A histidine on a strand, flanked by helices and loops, marked the binding site on the target, a bacterial PTS sugar transporter subunit IIA.

Target sequence: MRLGGLTRPELIFPELPAADRSQVLRSFSDRIARQGLVRDAEELYQKLWEREQLGSTGIGSGIAIPHCKIKGLSRGVVAIGLVPGGVDFAAVDGRPVKVLFLVVSPSESPAEHLQILAAISRWVKANQHAEKLLALSDPQAIWDFLRQEGD

Starting design, a helical minibinder of 93 residues: DEKTEKLREKLIDLIENAFLLVLDESDGFEEFFLKFVEELEKGDASPEELRKIAEKFFKEFRSLVEEFVKDDKERRYIFEQIEKAREFVLKNQ

Structure prediction before any mutation:
Amino acid sequence: MRLGGLTRPELIFPELPAADRSQVLRSFSDRIARQGLVRDAEELYQKLWEREQLGSTGIGSGIAIPHCKIKGLSRGVVAIGLVPGGVDFAAVDGRPVKVLFLVVSPSESPAEHLQILAAISRWVKANQHAEKLLALSDPQAIWDFLRQEGD
Amino acid sequence: DEKTEKLREKLIDLIENAFLLVLDESDGFEEFFLKFVEELEKGDASPEELRKIAEKFFKEFRSLVEEFVKDDKERRYIFEQIEKAREFVLKNQ
């Protein structure tokens, strides 16, 4: 329901290395796999990249919401990545992306997947929240900020 | 069967990608999208029924985009994506 409850500090990456969209997604996948959320970083990357080829997840205003479904997850989660220098994500408005919300959902729960996307949309619309994230460099501080909006 | 499940998953994925196209236009679209995802999830639908649900979704989605998306450039982009998705559904017979 609330974005802060869908993530945790270990899934918040304040500075991703980013030469291009593919590197961003691969770095994201490697970091998520190191947290034990998925078994196979390459599988996660391939699913994210395959989804990007169907249509960019760069929604404009410096934000992208890469997403995919993985079989066997117990619930959906959100990982947050920041690229302060921006990366070309083929976003709908042509602007570089600086804030990424990566969604990984159970293949078995497509309604949950949509609900997570909607929660991100509501959060990013509120009071320039994405710009405020870029000013924070500490995963705990970022997570605390996300949780304050839900309180 | 396995082929029907792959079609269902693909159609749900296309719907979810379409939802990203209208996140900025937001609140009226969430319920519309959930309705169609729920309809596609019904386990007894045949491939023909799944395709019919998808065609109904694209027709209704186009109507909502015409009503609620006012920027011409954004509307054209969304219609291009809708038509590509419809062609995919037709080919996936």

All structures and binding changes were computed predictions, not measurements.

In the starting model, binder helix 1 placed Asp13 and Glu16 in salt bridges with target Lys69, and Leu20 against the target's strand histidine, His67. Binder helix 2 ran along the target helix that carries Pro110, Leu114 and Arg122, while helix 4 reached target Val92. Each mutant was built on the running best and compared with it.

The p.Leu23Ala mutation was predicted to improve binding and was carried forward. On binder helix 1, leucine had rested against target Ile59 and Ser121, with backbone hydrogen bonds to Ser121 and Lys125. Alanine kept only the bond to Lys125, and binder Val37 lost target Leu114. A gain despite fewer contacts suggested that leucine had been crowded here.

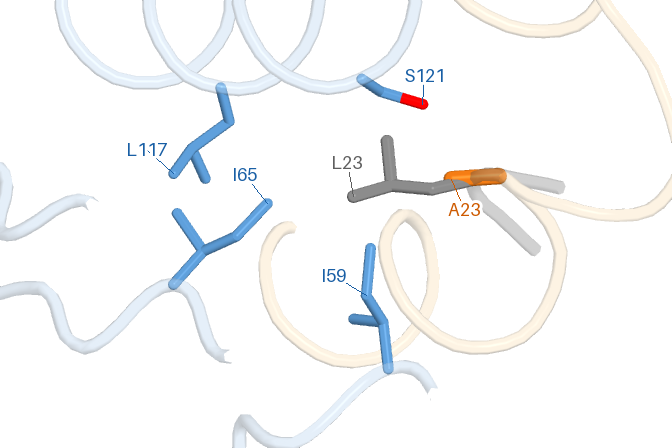
Binder p.Leu23Ala, with the old side chain gray, the new one orange, and target Ile59, Ile65, Leu117 and Ser121 blue. Dashes in these pictures mark polar contacts in a single prediction; some don't hold up in repeat predictions, and the text doesn't count them.

The p.Phe19Gln/p.Val37Ile mutant was computed to be unfavorable and was dropped. Binder Phe19, on helix 1, had covered target Leu114, Leu117 and Ala118, whereas glutamine reached only Leu114, adding a hydrogen bond to its backbone. On helix 2, binder Ile37 met target Pro110 as valine had. Reduced nonpolar coverage at position 19 was a plausible cause, though it was not isolated.

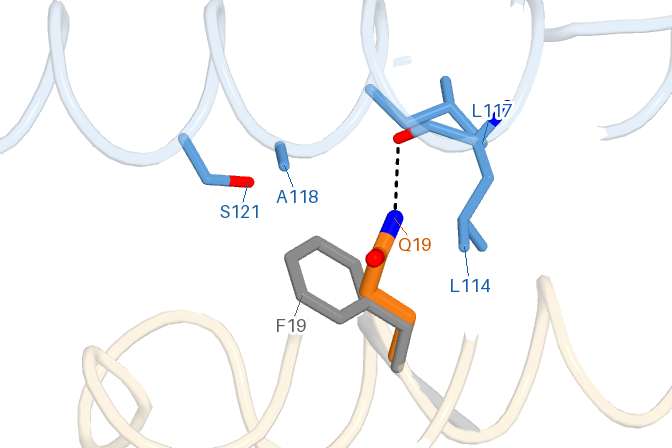
Binder p.Phe19Gln beside target Leu114, Leu117, Ala118 and Ser121.

Together, p.Phe19His/p.Phe88Lys were expected to help, and the mutant became the running best. The histidine ring preserved the packing against target Leu114, Leu117 and Ala118. On helix 4, binder position 88 exchanged contact with target Leu54 for a hydrogen bond to the Gln53 backbone. Binder Leu14 now met Leu54, and binder Lys10 formed a salt bridge with target Glu50. Either mutation could have supplied the gain.

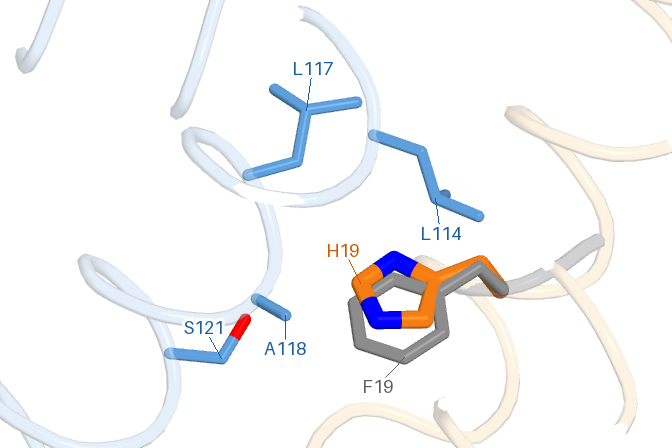
Binder p.Phe19His with target Leu114, Leu117, Ala118 and Ser121.

With p.Leu20Ile/p.Val37Ser, binding was predicted to diminish sharply, and neither mutation was kept. Binder Leu20 had lain against target Thr57, Ile59 and His67, and binder Val37 against target Pro110. The mutant could not be placed reliably on the target, so its contacts were unknown. Branching near the backbone at position 20, or a small polar group at 37, may have spoiled the packing.

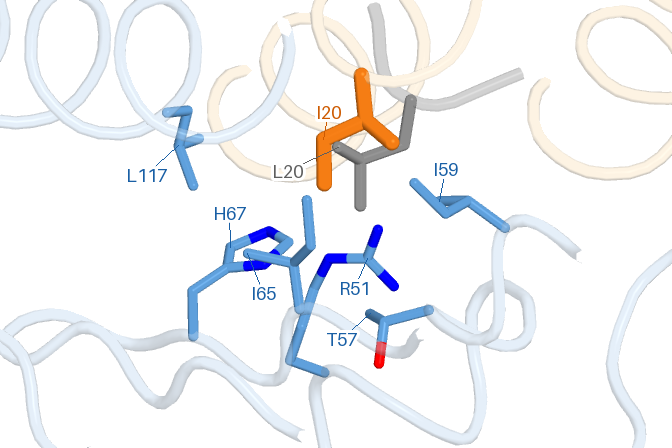
Binder p.Leu20Ile among target Arg51, Thr57, Ile59, Ile65, His67 and Leu117.

The p.Lys88His mutation was predicted to impair binding, so lysine stayed. Histidine gave up the hydrogen bond to the target Gln53 backbone and only grazed Leu54. Binder Leu14 and Ala23 also lost target Leu54 and Ile59, respectively. The longer, more flexible lysine probably reached that backbone more easily.

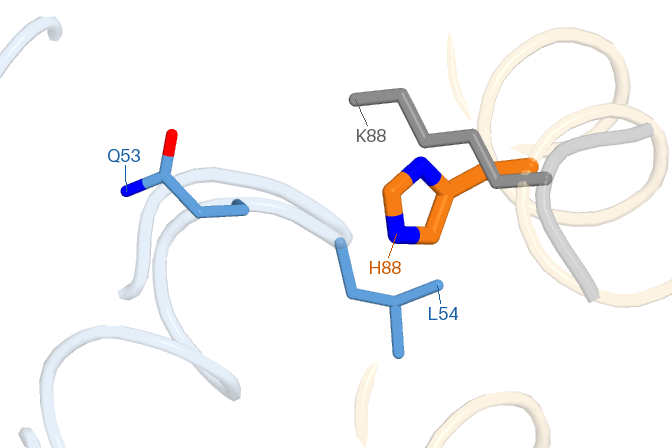
Binder p.Lys88His next to target Gln53 and Leu54.

On helix 1, p.Glu16Leu was expected to hurt and was not retained. Glutamate had paired with target Lys69 and touched Leu117. Leucine spread across target His113, Leu114 and Leu117 but could form no salt bridge. Elsewhere, binder Lys6 gained a bridge to target Glu50, while binder Ala23 and Leu34 lost some packing. The charge pair with Lys69 appeared to be worth more than the added nonpolar contact.

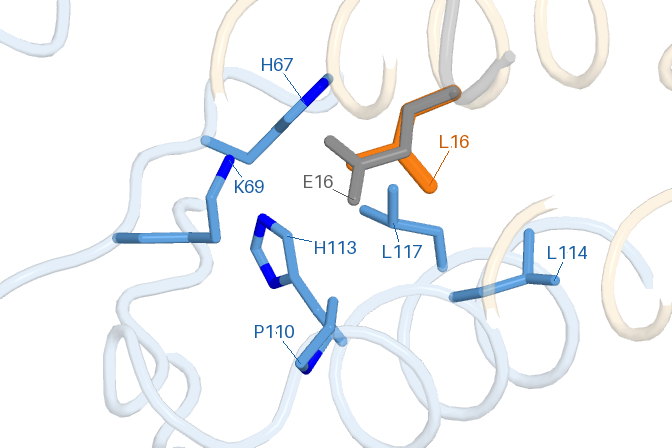
Binder p.Glu16Leu with nearby target residues, including Lys69, His113, Leu114 and Leu117.

The p.Ser26Lys/p.Leu34Phe pair was computed to be unfavorable, leaving the running best unchanged. Binder position 26, in a loop, hardly reached target Lys125 with either side chain. On helix 2, phenylalanine kept the leucine's contacts with target Leu114 and Gln115 but lost Ala111, and binder Leu14 parted from target Leu54. The rigid ring may have fitted less well, although the lysine could also have been repelled by target Lys125.

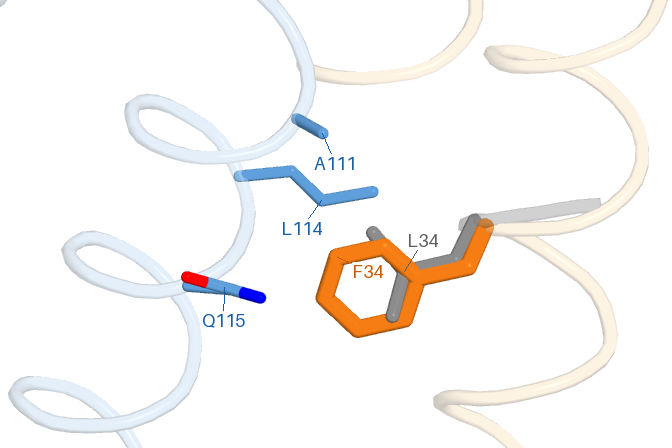
Binder p.Leu34Phe facing target Ala111, Leu114 and Gln115.

The p.Ala23Ile mutation was predicted to diminish binding, and alanine remained. Isoleucine still touched target Ile59, but it also pressed on Ser121, and the backbone hydrogen bond moved from target Lys125 to Ser121. As with the original leucine, bulk against Ser121 seemed to keep this end of binder helix 1 from seating well.

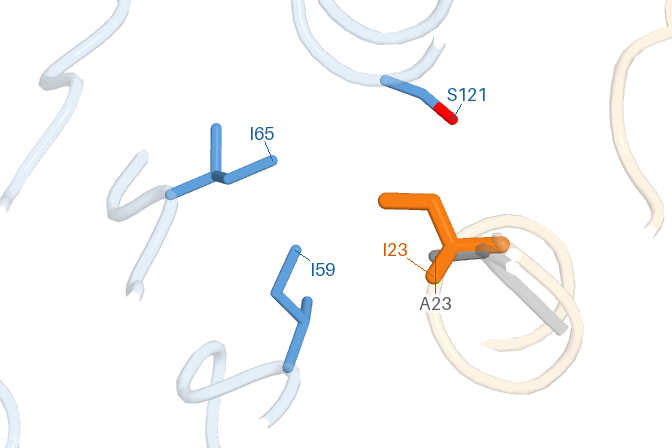
Binder p.Ala23Ile near target Ile59, Ile65 and Ser121.

The p.Asp13Lys/p.Ala85Arg mutant was predicted to impair binding severely and was discarded. Binder Asp13 had formed a salt bridge with target Lys69, and binder Ala85, on helix 4, had sat against target Leu54. No dependable arrangement emerged for the mutant complex. Charge reversal opposite Lys69 was a likely problem, but so was a large, charged arginine in the space of an alanine.

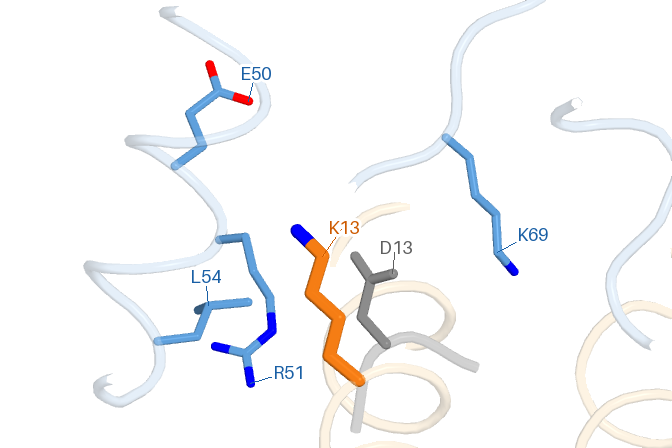
Binder p.Asp13Lys with target Glu50, Arg51, Leu54 and Lys69.

Combined, p.His19Lys/p.Ala23Ile/p.Leu34Met were computed to be strongly unfavorable, and none was adopted. Binder Lys19 merely brushed target Leu114, where the ring had covered Leu114, Leu117 and Ala118. Binder Ile23 again pressed on target Ser121, and binder Met34 held target Ala111 and Leu114 but not Gln115. Ile23 had already been unfavorable alone, and losing the ring may have added to the cost.

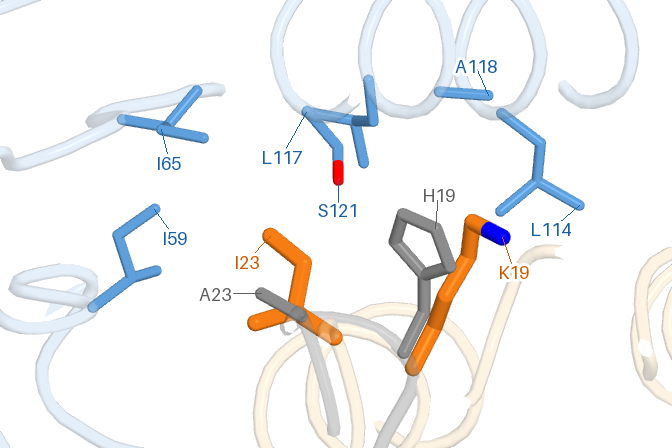
Binder p.His19Lys/p.Ala23Ile with target Ile59, Ile65, Leu114, Leu117, Ala118 and Ser121.

On helix 4, p.Val89Leu was expected to hurt, so valine was kept. Leucine packed against target Leu54, which valine had only skimmed, but the salt bridge between binder Lys10 and target Glu50 disappeared. The extra bulk may have disturbed the neighboring interface.

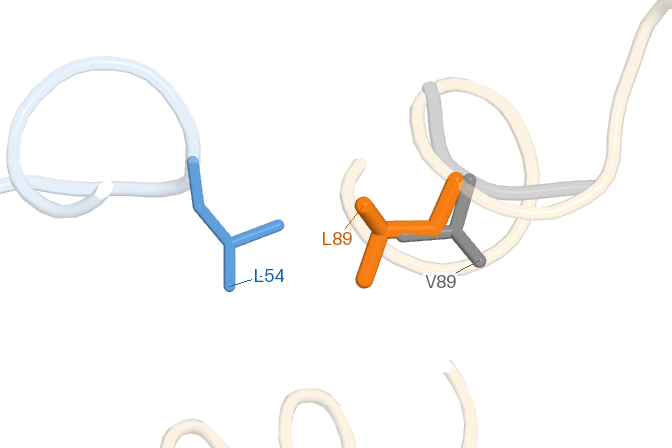
Binder p.Val89Leu beside target Leu54.

Binding was predicted to diminish with p.Tyr77Val, which was set aside. The tyrosine on binder helix 4 had leaned on Val92 in a target loop, whereas valine made no lasting contact with the target. It was probably too short to span the gap.

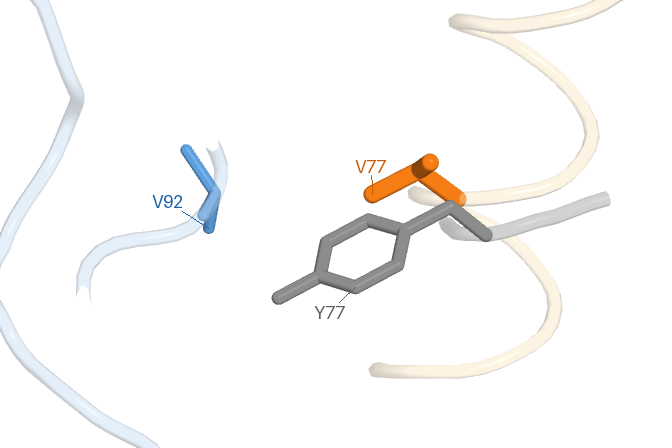
Binder p.Tyr77Val opposite target Val92.

The p.Glu16Asp/p.Val37Ile mutant was predicted to boost binding and became the running best. Aspartate, though shorter than glutamate, kept the salt bridge with target Lys69 and the contact with Leu117. Binder Ile37 now reached target Leu114 as well as Pro110, and binder Lys88 gained packing against target Leu54. Ile37 had earlier appeared in an unfavorable pair, without reaching Leu114, and neither mutation was tested alone.

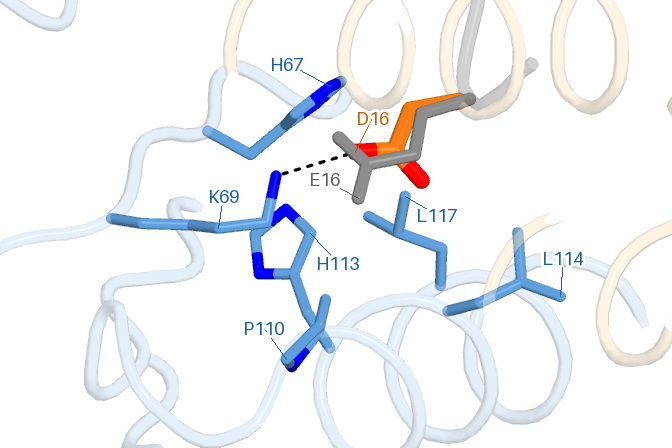
Binder p.Glu16Asp among target His67, Lys69, Pro110, His113, Leu114 and Leu117.

The p.Glu41Met/p.Lys42Glu pair was computed to be roughly neutral and was not carried forward. Methionine on binder helix 2 touched target Pro110 as glutamate had, and binder position 42, in the following loop, had no persistent target contact with either charge. This edge of the interface seemed tolerant.

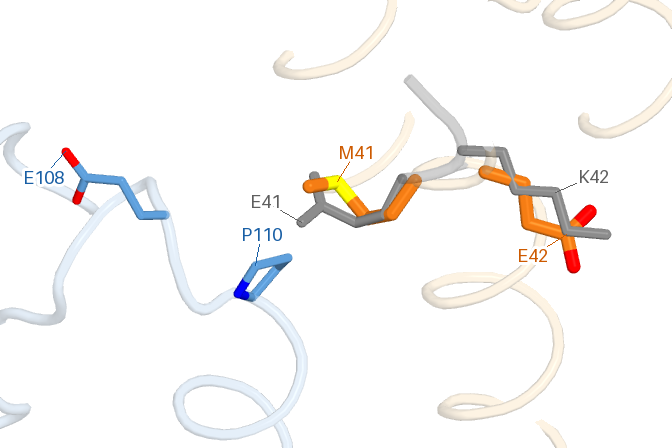
Binder p.Glu41Met/p.Lys42Glu near target Glu108 and Pro110.

With p.Asn17His/p.Asp24Leu/p.Phe33Gly, binding was predicted to improve, and all three entered the running best. On helix 1, binder His17 kept the asparagine's hydrogen bond and packing with target Arg51 and added Gly55. Binder Leu24 replaced a backbone hydrogen bond to target Lys125 with packing against Ile59, Gly60 and Lys125. On helix 2, binder Gly33 gave up most of the phenylalanine's contact with target Leu114. Meanwhile, binder His19 gained hydrogen bonds to target Ser121 and the Leu117 backbone, and binder Ser26 gained a backbone hydrogen bond to Lys125. The binder may have settled more closely, but the individual contributions were unresolved.

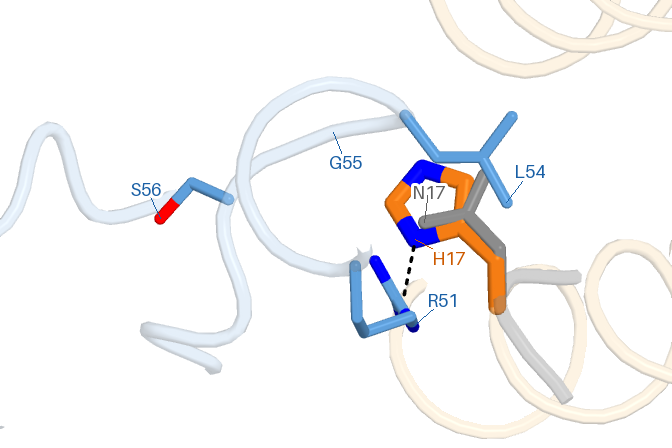
Binder p.Asn17His with target Arg51, Leu54, Gly55 and Ser56.

The p.Asp16Trp mutation was predicted to impair binding and was rejected. Tryptophan touched target His67, Lys69, Pro110, His113, Leu114 and Leu117 and hydrogen-bonded to the Pro110 backbone, but the salt bridge with Lys69 was gone. As with leucine here, broader contact apparently failed to replace the negative charge.

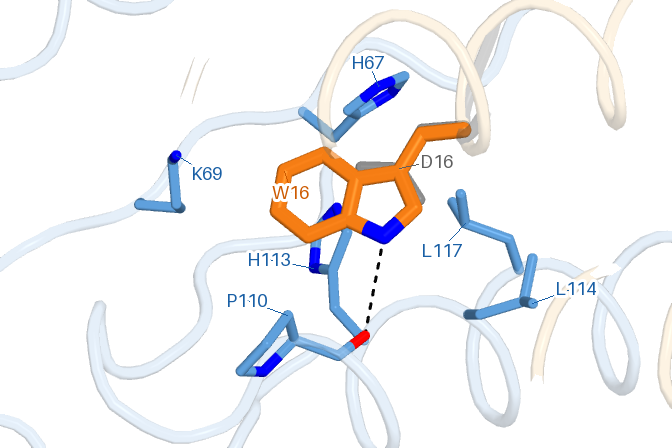
Binder p.Asp16Trp amid target His67, Lys69, Pro110, His113, Leu114 and Leu117.

The p.Glu25Phe/p.Asp71Ser mutant was expected to make little difference, and the running best stood. Neither binder position 25, on helix 1, nor 71, in a loop, engaged the target consistently before or after. Binder Ala23 lost its contact with target Ile59 at no evident cost.

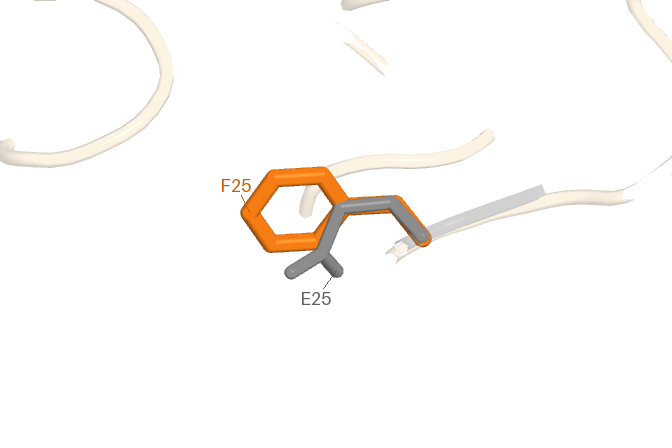
Binder p.Glu25Phe, with no target residue close enough to be drawn.

The best design overall carried p.Glu16Asp/p.Asn17His/p.Phe19His/p.Leu23Ala/p.Asp24Leu/p.Phe33Gly/p.Val37Ile/p.Phe88Lys. Its interface was modelled with confidence, and its predicted binding was far better than that of the starting design.

Final sequence: DEKTEKLREKLIDLIDHAHLLVALESDGFEEFGLKFIEELEKGDASPEELRKIAEKFFKEFRSLVEEFVKDDKERRYIFEQIEKAREKVLKNQ

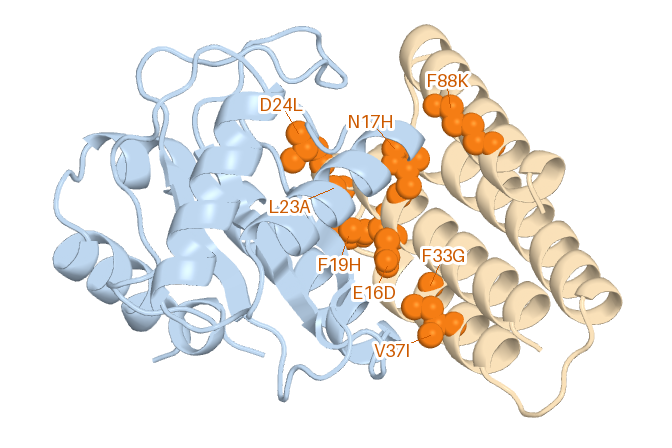
The whole final complex, with the target pale blue, the binder pale orange and the side chains that differ from the start as orange spheres.

The predictions favored a binder whose helix 1 carried most of the interface. They favored acidic side chains at binder positions 13 and 16 opposite target Lys69, a ring at 19 over target Leu114, Leu117 and Ala118, leucine at 20 against target His67, and a small residue at 23. On the flanks, they favored aliphatic side chains at binder positions 34 and 37 along the target helix, tyrosine at 77 to reach target Val92, and lysine at 88 to reach the target Gln53 backbone. Binder His17, Leu24 and Gly33 were favored as a set. The preferences at 16, 23, 77 and 88 had support from single mutations, whereas the others were inferred from combinations.

The clearest binder changes to avoid were trading the acid at 16 for a hydrophobic side chain, adding bulk at 23 or 89, and shortening 77 or 88. The largest predicted losses came from combinations that reversed the charge at 13, altered Leu20 together with Val37, or put lysine at 19. Against this target, matching charge and size appeared to matter more than adding contacts.